Biochemist: Our target is a DUF465 domain-containing protein from Polyangiaceae, and the site we want is a helical surface. It mixes greasy patches with many charged side chains, both lysines and acids. How does a small helical binder cope with that?

Structural biologist: It has two jobs at once. It must cover the greasy patches with side chains of the right shape, and it must set charges opposite the target's charges without placing like beside like. A buried charge with no partner is costly, so a near miss can hurt. One caution covers all that follows: the structures and the shifts in binding are computer predictions, and no experiment has checked them.

Biochemist: Then let's fix the two chains. The target sequence is: MTKQVQLSQGAESGADRLSEVEALHRSLDARIQELARRVYLTPAEQIEVADLKKQKLKLKDEIHALRMGSS

And the starting binder, a minibinder of 87 residues, is: SREERLRAADRLRRRIRRVLERKFPDSDDARRVLRLVDEIYEAGVAGDRRRFVEKRDELFDVLDRNRDLALEANRAGIFDFLEDVWN

Backbone model:
Amino acid sequence: MTKQVQLSQGAESGADRLSEVEALHRSLDARIQELARRVYLTPAEQIEVADLKKQKLKLKDEIHALRMGSS
Amino acid sequence: SREERLRAADRLRRRIRRVLERKFPDSDDARRVLRLVDEIYEAGVAGDRRRFVEKRDELFDVLDRNRDLALEANRAGIFDFLEDVWN
């Protein structure tokens, strides 16, 4: 369920959205690194890591679009 | 630096090729992944983000339909390769 709070609290500024997306990217990166520190991952956990890495790259697309949209 | 990232990406590209050719010698999907990896690297060298994204998404489509290949490509560093090409 999508939270209304992301859509409504104020003007949607590019700087605010960019900051939010960058924070999400850092959060995904930290989770990936936590999993990477483990000695062993099950095949299911390895698939989860691959999915997290894909999500992180998609956030990078959004960061790029937000930066290019301001120019 | 960009040069250092592309050099690292090139090393990973060669590792990915060695791993996938060894583990999937008769796979059309593996050959397609390796061709896409080459095209992605070339897009990064050219600074062509549109082509990079296009070819990366084609790569994701192959990996989404071939789970064993996706697992081994991840272990060989394909996502680190993608980040090194365009970070």

Structural biologist: In the starting model, binder helices 3, 4 and 5 face the target. Binder R49 and R56 pair with target D61, binder D64 pairs with target K54, and binder E83 with target K56. Binder F60, F79, L71 and L82 supply much of the greasy contact, F79 against target A50, K53, K54 and L57.

Biochemist: Start with helix 4. How would binding to the target shift if the binder took on N74D?

Structural biologist: It would probably strengthen, so the predicted gain makes N74D part of the new incumbent. Binder N74 hydrogen-bonds to target K53. D74 stays against that lysine and forms a salt bridge with it. The likely reason is charge: a negative side chain suits a lysine better than a neutral one does.

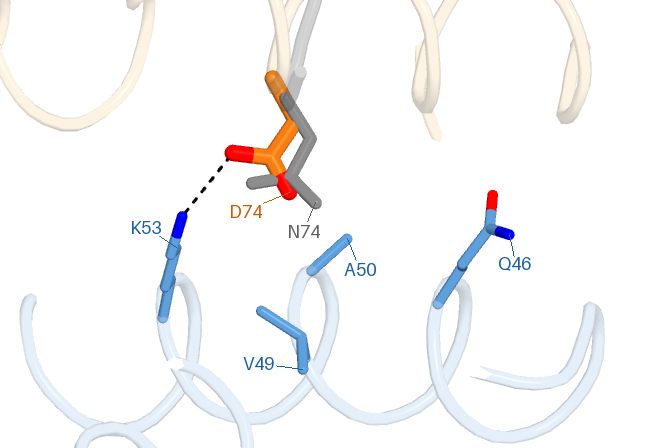
Close-up of N74D, with the old side chain in gray, the new one in orange and target residues Q46, V49, A50 and K53 in blue. Here and below, any dashes link polar atoms that lie close in one sampled model; the text counts only contacts that most of the models share.

Biochemist: Next, helix 3. How is binding affected by R56F?

Structural biologist: Negatively, and by a wide margin in the prediction, so the incumbent stays. Binder R56 holds a salt bridge with target D61. The model can't place F56 reliably, so its new contacts are unknown. What is certain is that phenylalanine has no charge to offer an aspartate, and that probably accounts for some of the loss.

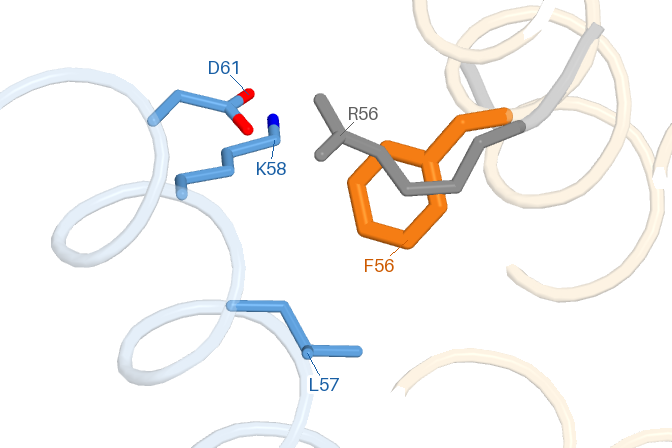
Close-up of R56F, the variant laid onto the earlier design's pose, with target residues L57, K58 and D61.

Biochemist: Gain, loss or no change from F79L, on helix 5?

Structural biologist: Loss, a plain one by prediction, and F79 is kept. The binder's F79 ring lies against target A50, K53 and K54. Leucine is still greasy but smaller and not aromatic, so it probably covers less of that surface. Its modelled position is too uncertain to show which contacts survive.

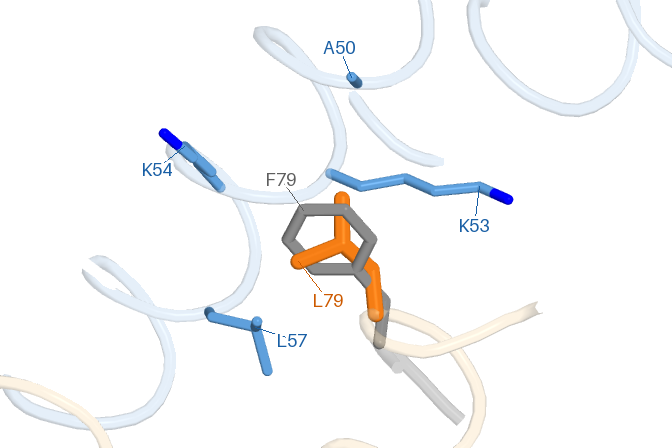
Close-up of F79L, with target residues A50, K53, K54 and L57.

Biochemist: Now a double substitution on helix 3: R56N with F60L. Judge that variant: does binding to the target drop?

Structural biologist: Yes, it is predicted to drop severely, and the incumbent stands. Binder R56 pairs with target D61, while binder F60 covers target K54, L57 and K58. Asparagine gives up the positive charge and leucine gives up the ring, so both changes could plausibly cost something. The round can't divide the blame, and neither new side chain is placed with confidence.

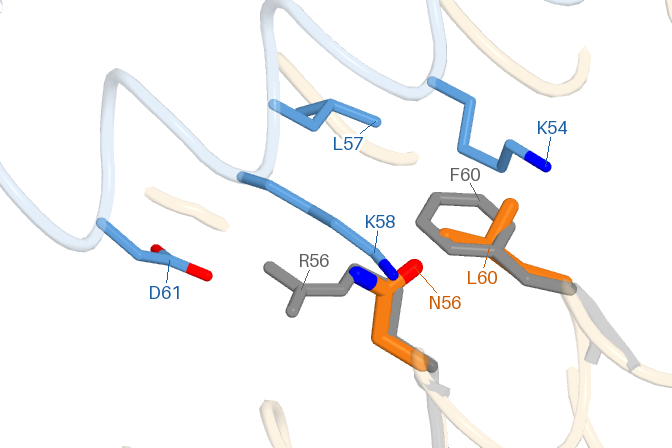
Close-up of F60L and R56N, with target residues K54, L57, K58 and D61.

Biochemist: At the very end of the binder, in a loop, there is N87E. Is that variant a poorer binder of the target than the incumbent?

Structural biologist: No, it is predicted to be an equivalent binder, and with nothing gained the incumbent keeps N87. Binder N87 hydrogen-bonds to target K60. E87 might be expected to pair with that lysine, but the model shows only a glancing contact. Elsewhere, binder L71 loses its contact with target I47. An acid near a lysine is no guarantee of a salt bridge, perhaps least of all at a chain end.

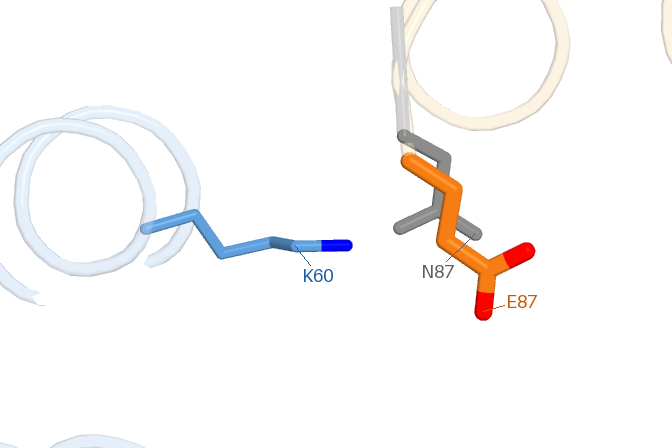
Close-up of N87E, with target residue K60.

Biochemist: If you tried R49E together with D74S in the binder, what outcome for binding would you anticipate?

Structural biologist: A steep decline, as the prediction has it, so neither is carried forward. Binder R49 forms a salt bridge with target D61 and rests against target H64, and binder D74 pairs with target K53. Glutamate would put a negative charge near an aspartate, and serine would remove the charge facing the lysine. Both look unfavorable, but the two arrive together and neither is modelled clearly.

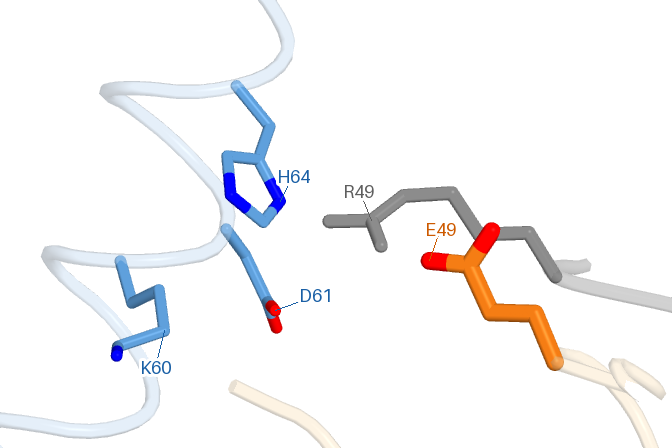
Close-up of R49E, with target residues K60, D61 and H64.

Biochemist: Back to the ring on helix 3. How would binding shift with F60Y, which adds a single hydroxyl?

Structural biologist: It would likely weaken, and the predicted loss is large, so F60 remains. The binder's phenylalanine sits against target K54, L57 and K58. Tyrosine keeps the aromatic ring, so aromaticity alone isn't enough here. The extra polar group may be poorly accommodated, though without a dependable position for Y60 that is only an inference.

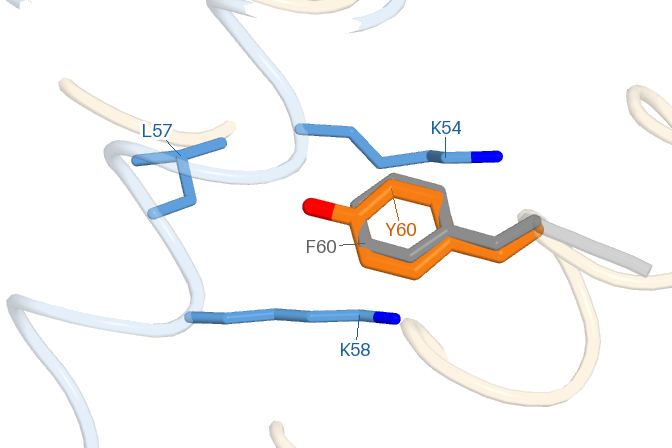
Close-up of F60Y, with target residues K54, L57 and K58.

Biochemist: Another pair, R75K on helix 4 and L82Y on helix 5. How is binding affected?

Structural biologist: Positively: the prediction shows a plain improvement, and both substitutions join the incumbent. Binder R75 hydrogen-bonds to target Q46, and K75 keeps only a slight contact there. Binder L82 covers target L57. Y82 does that too, and it also reaches target D61 and hydrogen-bonds to it. The new contacts are at Y82, so the benefit more likely comes from there, but the pair was not separated.

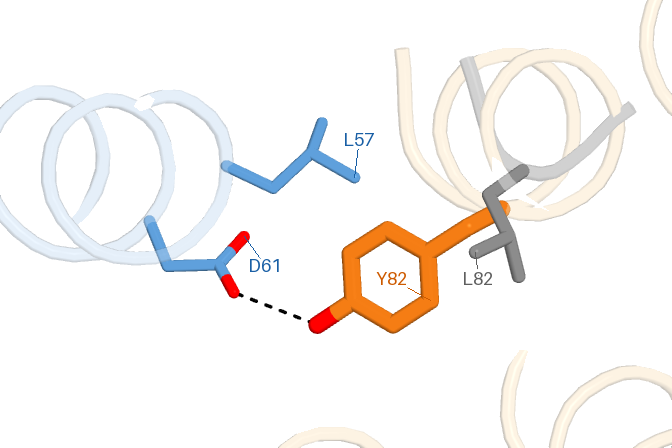
Close-up of L82Y, with target residues L57 and D61.

Biochemist: With Y82 in place, gain, loss or no change from R49Q?

Structural biologist: Loss, and a large one by prediction, so R49 stays. In this incumbent the R49 side chain hydrogen-bonds to the backbone of target D61 and lies against target H64. Q49 makes only a light contact with H64, and binder Y82 loses its contact with D61 as well. Glutamine is polar but shorter and uncharged, which probably leaves it a weak substitute beside an aspartate.

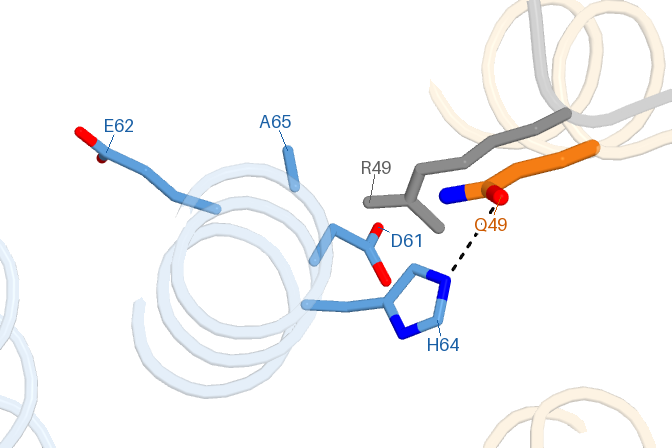
Close-up of R49Q, with target residues D61, E62, H64 and A65.

Biochemist: Binder D64, on helix 3, becomes glycine. Judge the D64G variant: does binding to the target drop?

Structural biologist: Yes, far down in the prediction, and the incumbent is unchanged. Binder D64 has a mixed setting: it forms a salt bridge with target K54 but also sits close to target D51, a like charge. Glycine removes both the attraction and the repulsion. The net loss suggests the lysine pairing matters more, although glycine can also loosen a helix, and the contacts can't separate the two effects.

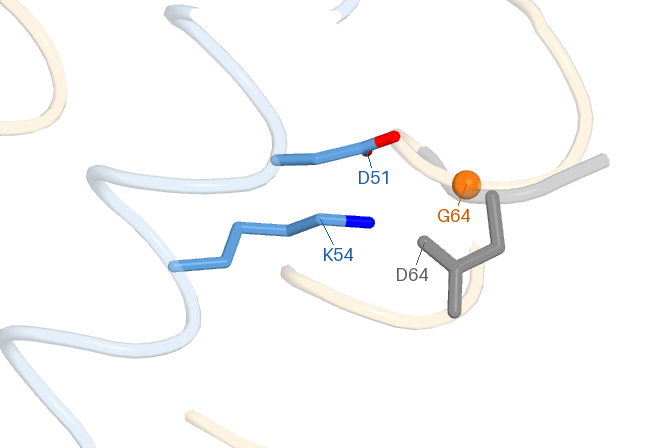
Close-up of D64G, with target residues D51 and K54.

Biochemist: Is the variant with R49N and E83R together a poorer binder than the incumbent?

Structural biologist: Yes, a much poorer binder by prediction, and both substitutions are dropped. Binder R49 holds on to target D61 and H64, while binder E83 touches target L57 and forms a salt bridge with target K60. Asparagine is short and neutral, and arginine at 83 would bring positive charge toward a lysine. Either could hurt. With both new side chains uncertain in the model, their shares stay unknown.

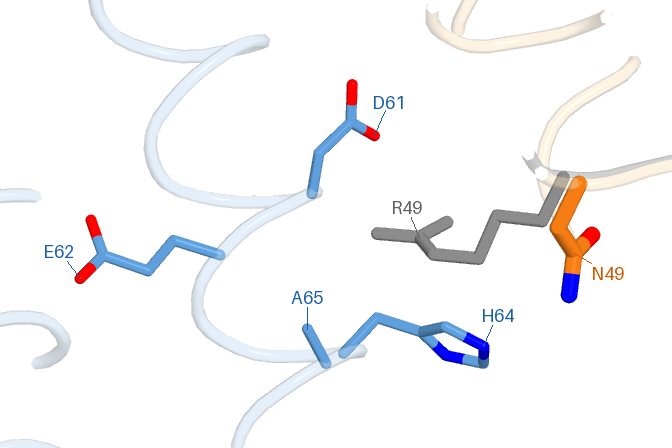
Close-up of R49N, with target residues D61, E62, H64 and A65.

Biochemist: R49K at least keeps the positive charge. If you tried it alongside L71Q, what outcome would you anticipate?

Structural biologist: A decline, again predicted to be large, so R49 and L71 both stay. Binder L71, on helix 4, covers target Q46 and I47, and a polar glutamine is a poor match for the isoleucine. That may explain the result by itself, so this round doesn't show that lysine fails at 49. Neither replacement has a trustworthy position.

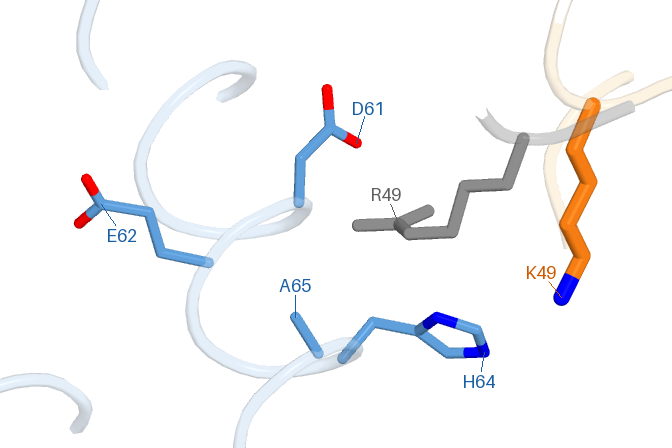
Close-up of R49K, with target residues D61, E62, H64 and A65.

Biochemist: How would binding shift with K75Q and F79Q together?

Structural biologist: It would likely weaken a great deal, according to the prediction, and the incumbent holds. Binder K75 has only a slight contact with target Q46, whereas binder F79 covers target A50, K53, K54 and L57. Swapping that ring for a polar amide is the more probable source of the damage, though the round doesn't isolate it and the model leaves both glutamines unresolved.

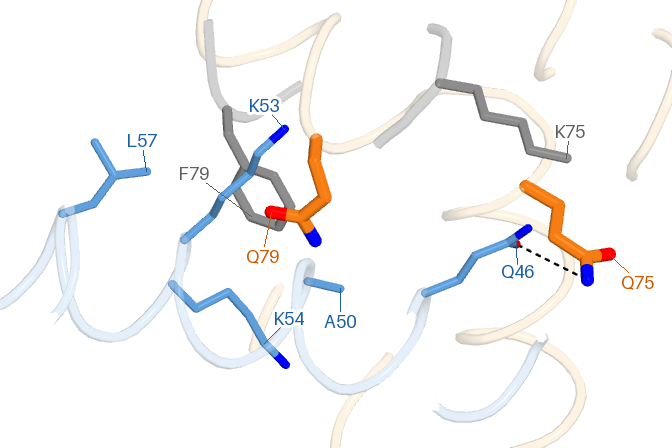
Close-up of F79Q and K75Q, with target residues Q46, A50, K53, K54 and L57.

Biochemist: A subtle one on helix 5: E83D keeps the charge and shortens the side chain. How is binding affected?

Structural biologist: Negatively, and the predicted drop is large, so E83 remains. The contacts don't explain it. Like E83, D83 touches target L57 and forms a salt bridge with target K60. The shorter side chain may hold that pairing under more strain, but nothing in the model demonstrates this.

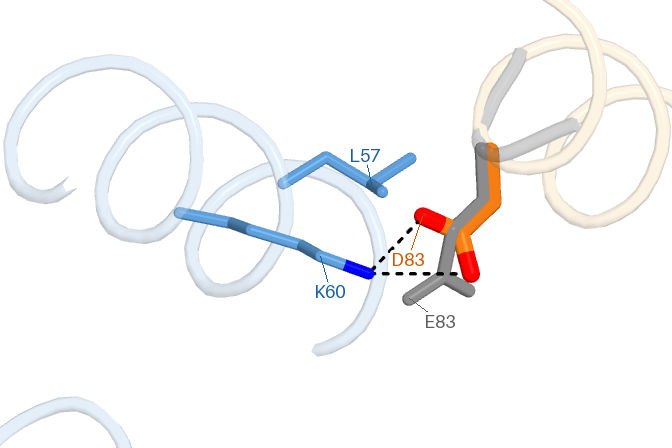
Close-up of E83D, with target residues L57 and K60.

Biochemist: Now larger aromatics: F60W with D74Y. Gain, loss or no change?

Structural biologist: Loss, a heavy one in the prediction, and neither is adopted. Binder F60 fits against target K54, L57 and K58, and binder D74 pairs with target K53. Tryptophan may be too bulky for the first place, and tyrosine lacks the charge wanted in the second. Both ideas remain tentative, since the substitutions come together and neither side chain is firmly placed.

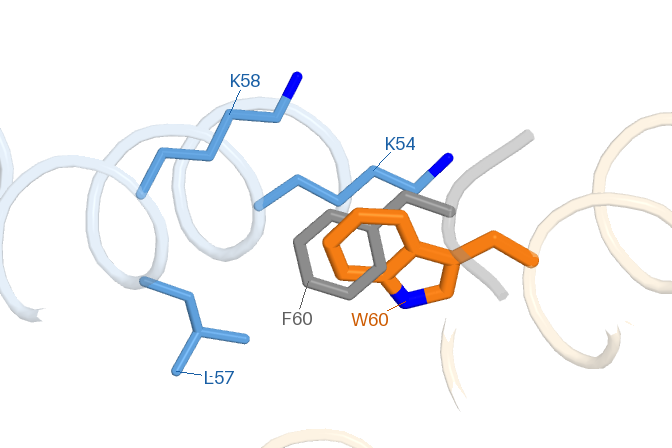
Close-up of F60W, with target residues K54, L57 and K58.

Biochemist: Binder F52 sits on helix 3, between R49 and R56. Judge the F52Y variant: does binding to the target drop?

Structural biologist: No, it climbs, and by a large predicted margin, so F52Y enters the incumbent. The contacts give almost no clue why. F52 only grazes target D61, and Y52 does the same. The added hydroxyl may suit these polar surroundings, but no new hydrogen bond to the target appears.

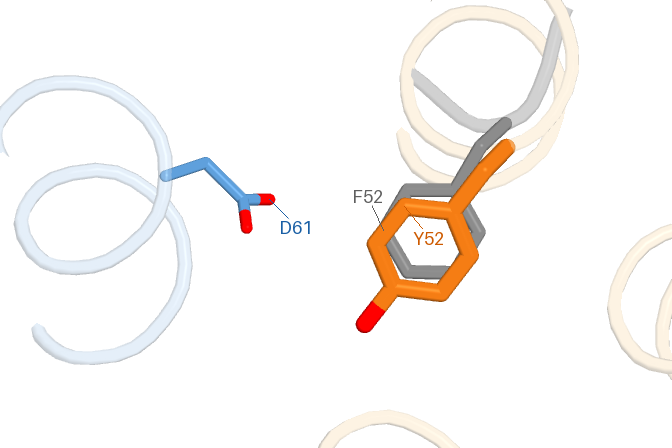
Close-up of F52Y, with target residue D61.

Biochemist: And Y82E, on helix 5: is that variant a poorer binder than the incumbent?

Structural biologist: Yes, far poorer by prediction, and Y82 is retained. Binder Y82 touches target L57 and D61 and hydrogen-bonds to D61. E82 keeps only L57. Binder E83 gains a salt bridge with target K56, yet E83 and F79 both lose contact with L57, and R56 loses K58. A negative side chain near D61 probably meets repulsion where tyrosine finds a partner.

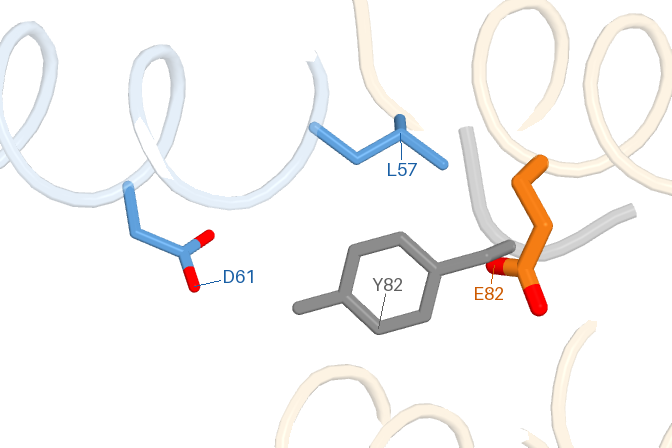
Close-up of Y82E, with target residues L57 and D61.

Biochemist: So which design stands as the overall best?

Structural biologist: The one carrying N74D, R75K, L82Y and F52Y, which is predicted to bind far better than the starting design. Its sequence is: SREERLRAADRLRRRIRRVLERKFPDSDDARRVLRLVDEIYEAGVAGDRRRYVEKRDELFDVLDRNRDLALEADKAGIFDFYEDVWN

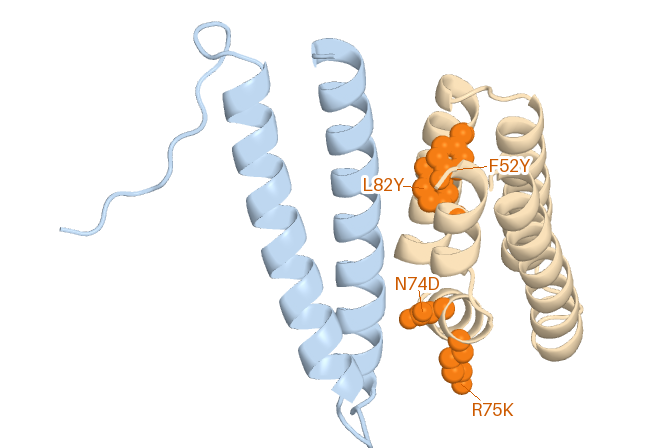
The whole final complex, with the target in pale blue, the binder in pale orange and the side chains that differ from the start as orange spheres.

Biochemist: What does this target want from a binder?

Structural biologist: First, the predictions favor positive charge facing target D61. Keep arginine at binder 49 and 56: R49Q and R56F each fail alone. Lysine at 49 remains an open question, because it was tried only with L71Q.

Second, they favor acids facing the target's lysines: D74 toward K53, D64 toward K54 and E83 toward K60. N74D helps by itself, while D64G and E83D each hurt by themselves. Length matters as well as charge at 83, for reasons the contacts don't reveal.

Third, they favor close-fitting greasy side chains. Phenylalanine is the best choice tried at 60 and 79. Avoid tyrosine at 60 and leucine at 79; leucine and tryptophan at 60 and glutamine at 79 also look poor, but only in paired tests. Leucine at 71 suits target I47, with the same reservation about its glutamine swap.

Fourth, tyrosine is favored at 82, where it can meet both L57 and D61, and glutamate should be avoided there. Tyrosine is also favored at 52, though that gain is unexplained. Position 87 tolerates asparagine or glutamate, and the separate effect of lysine at 75 is unknown.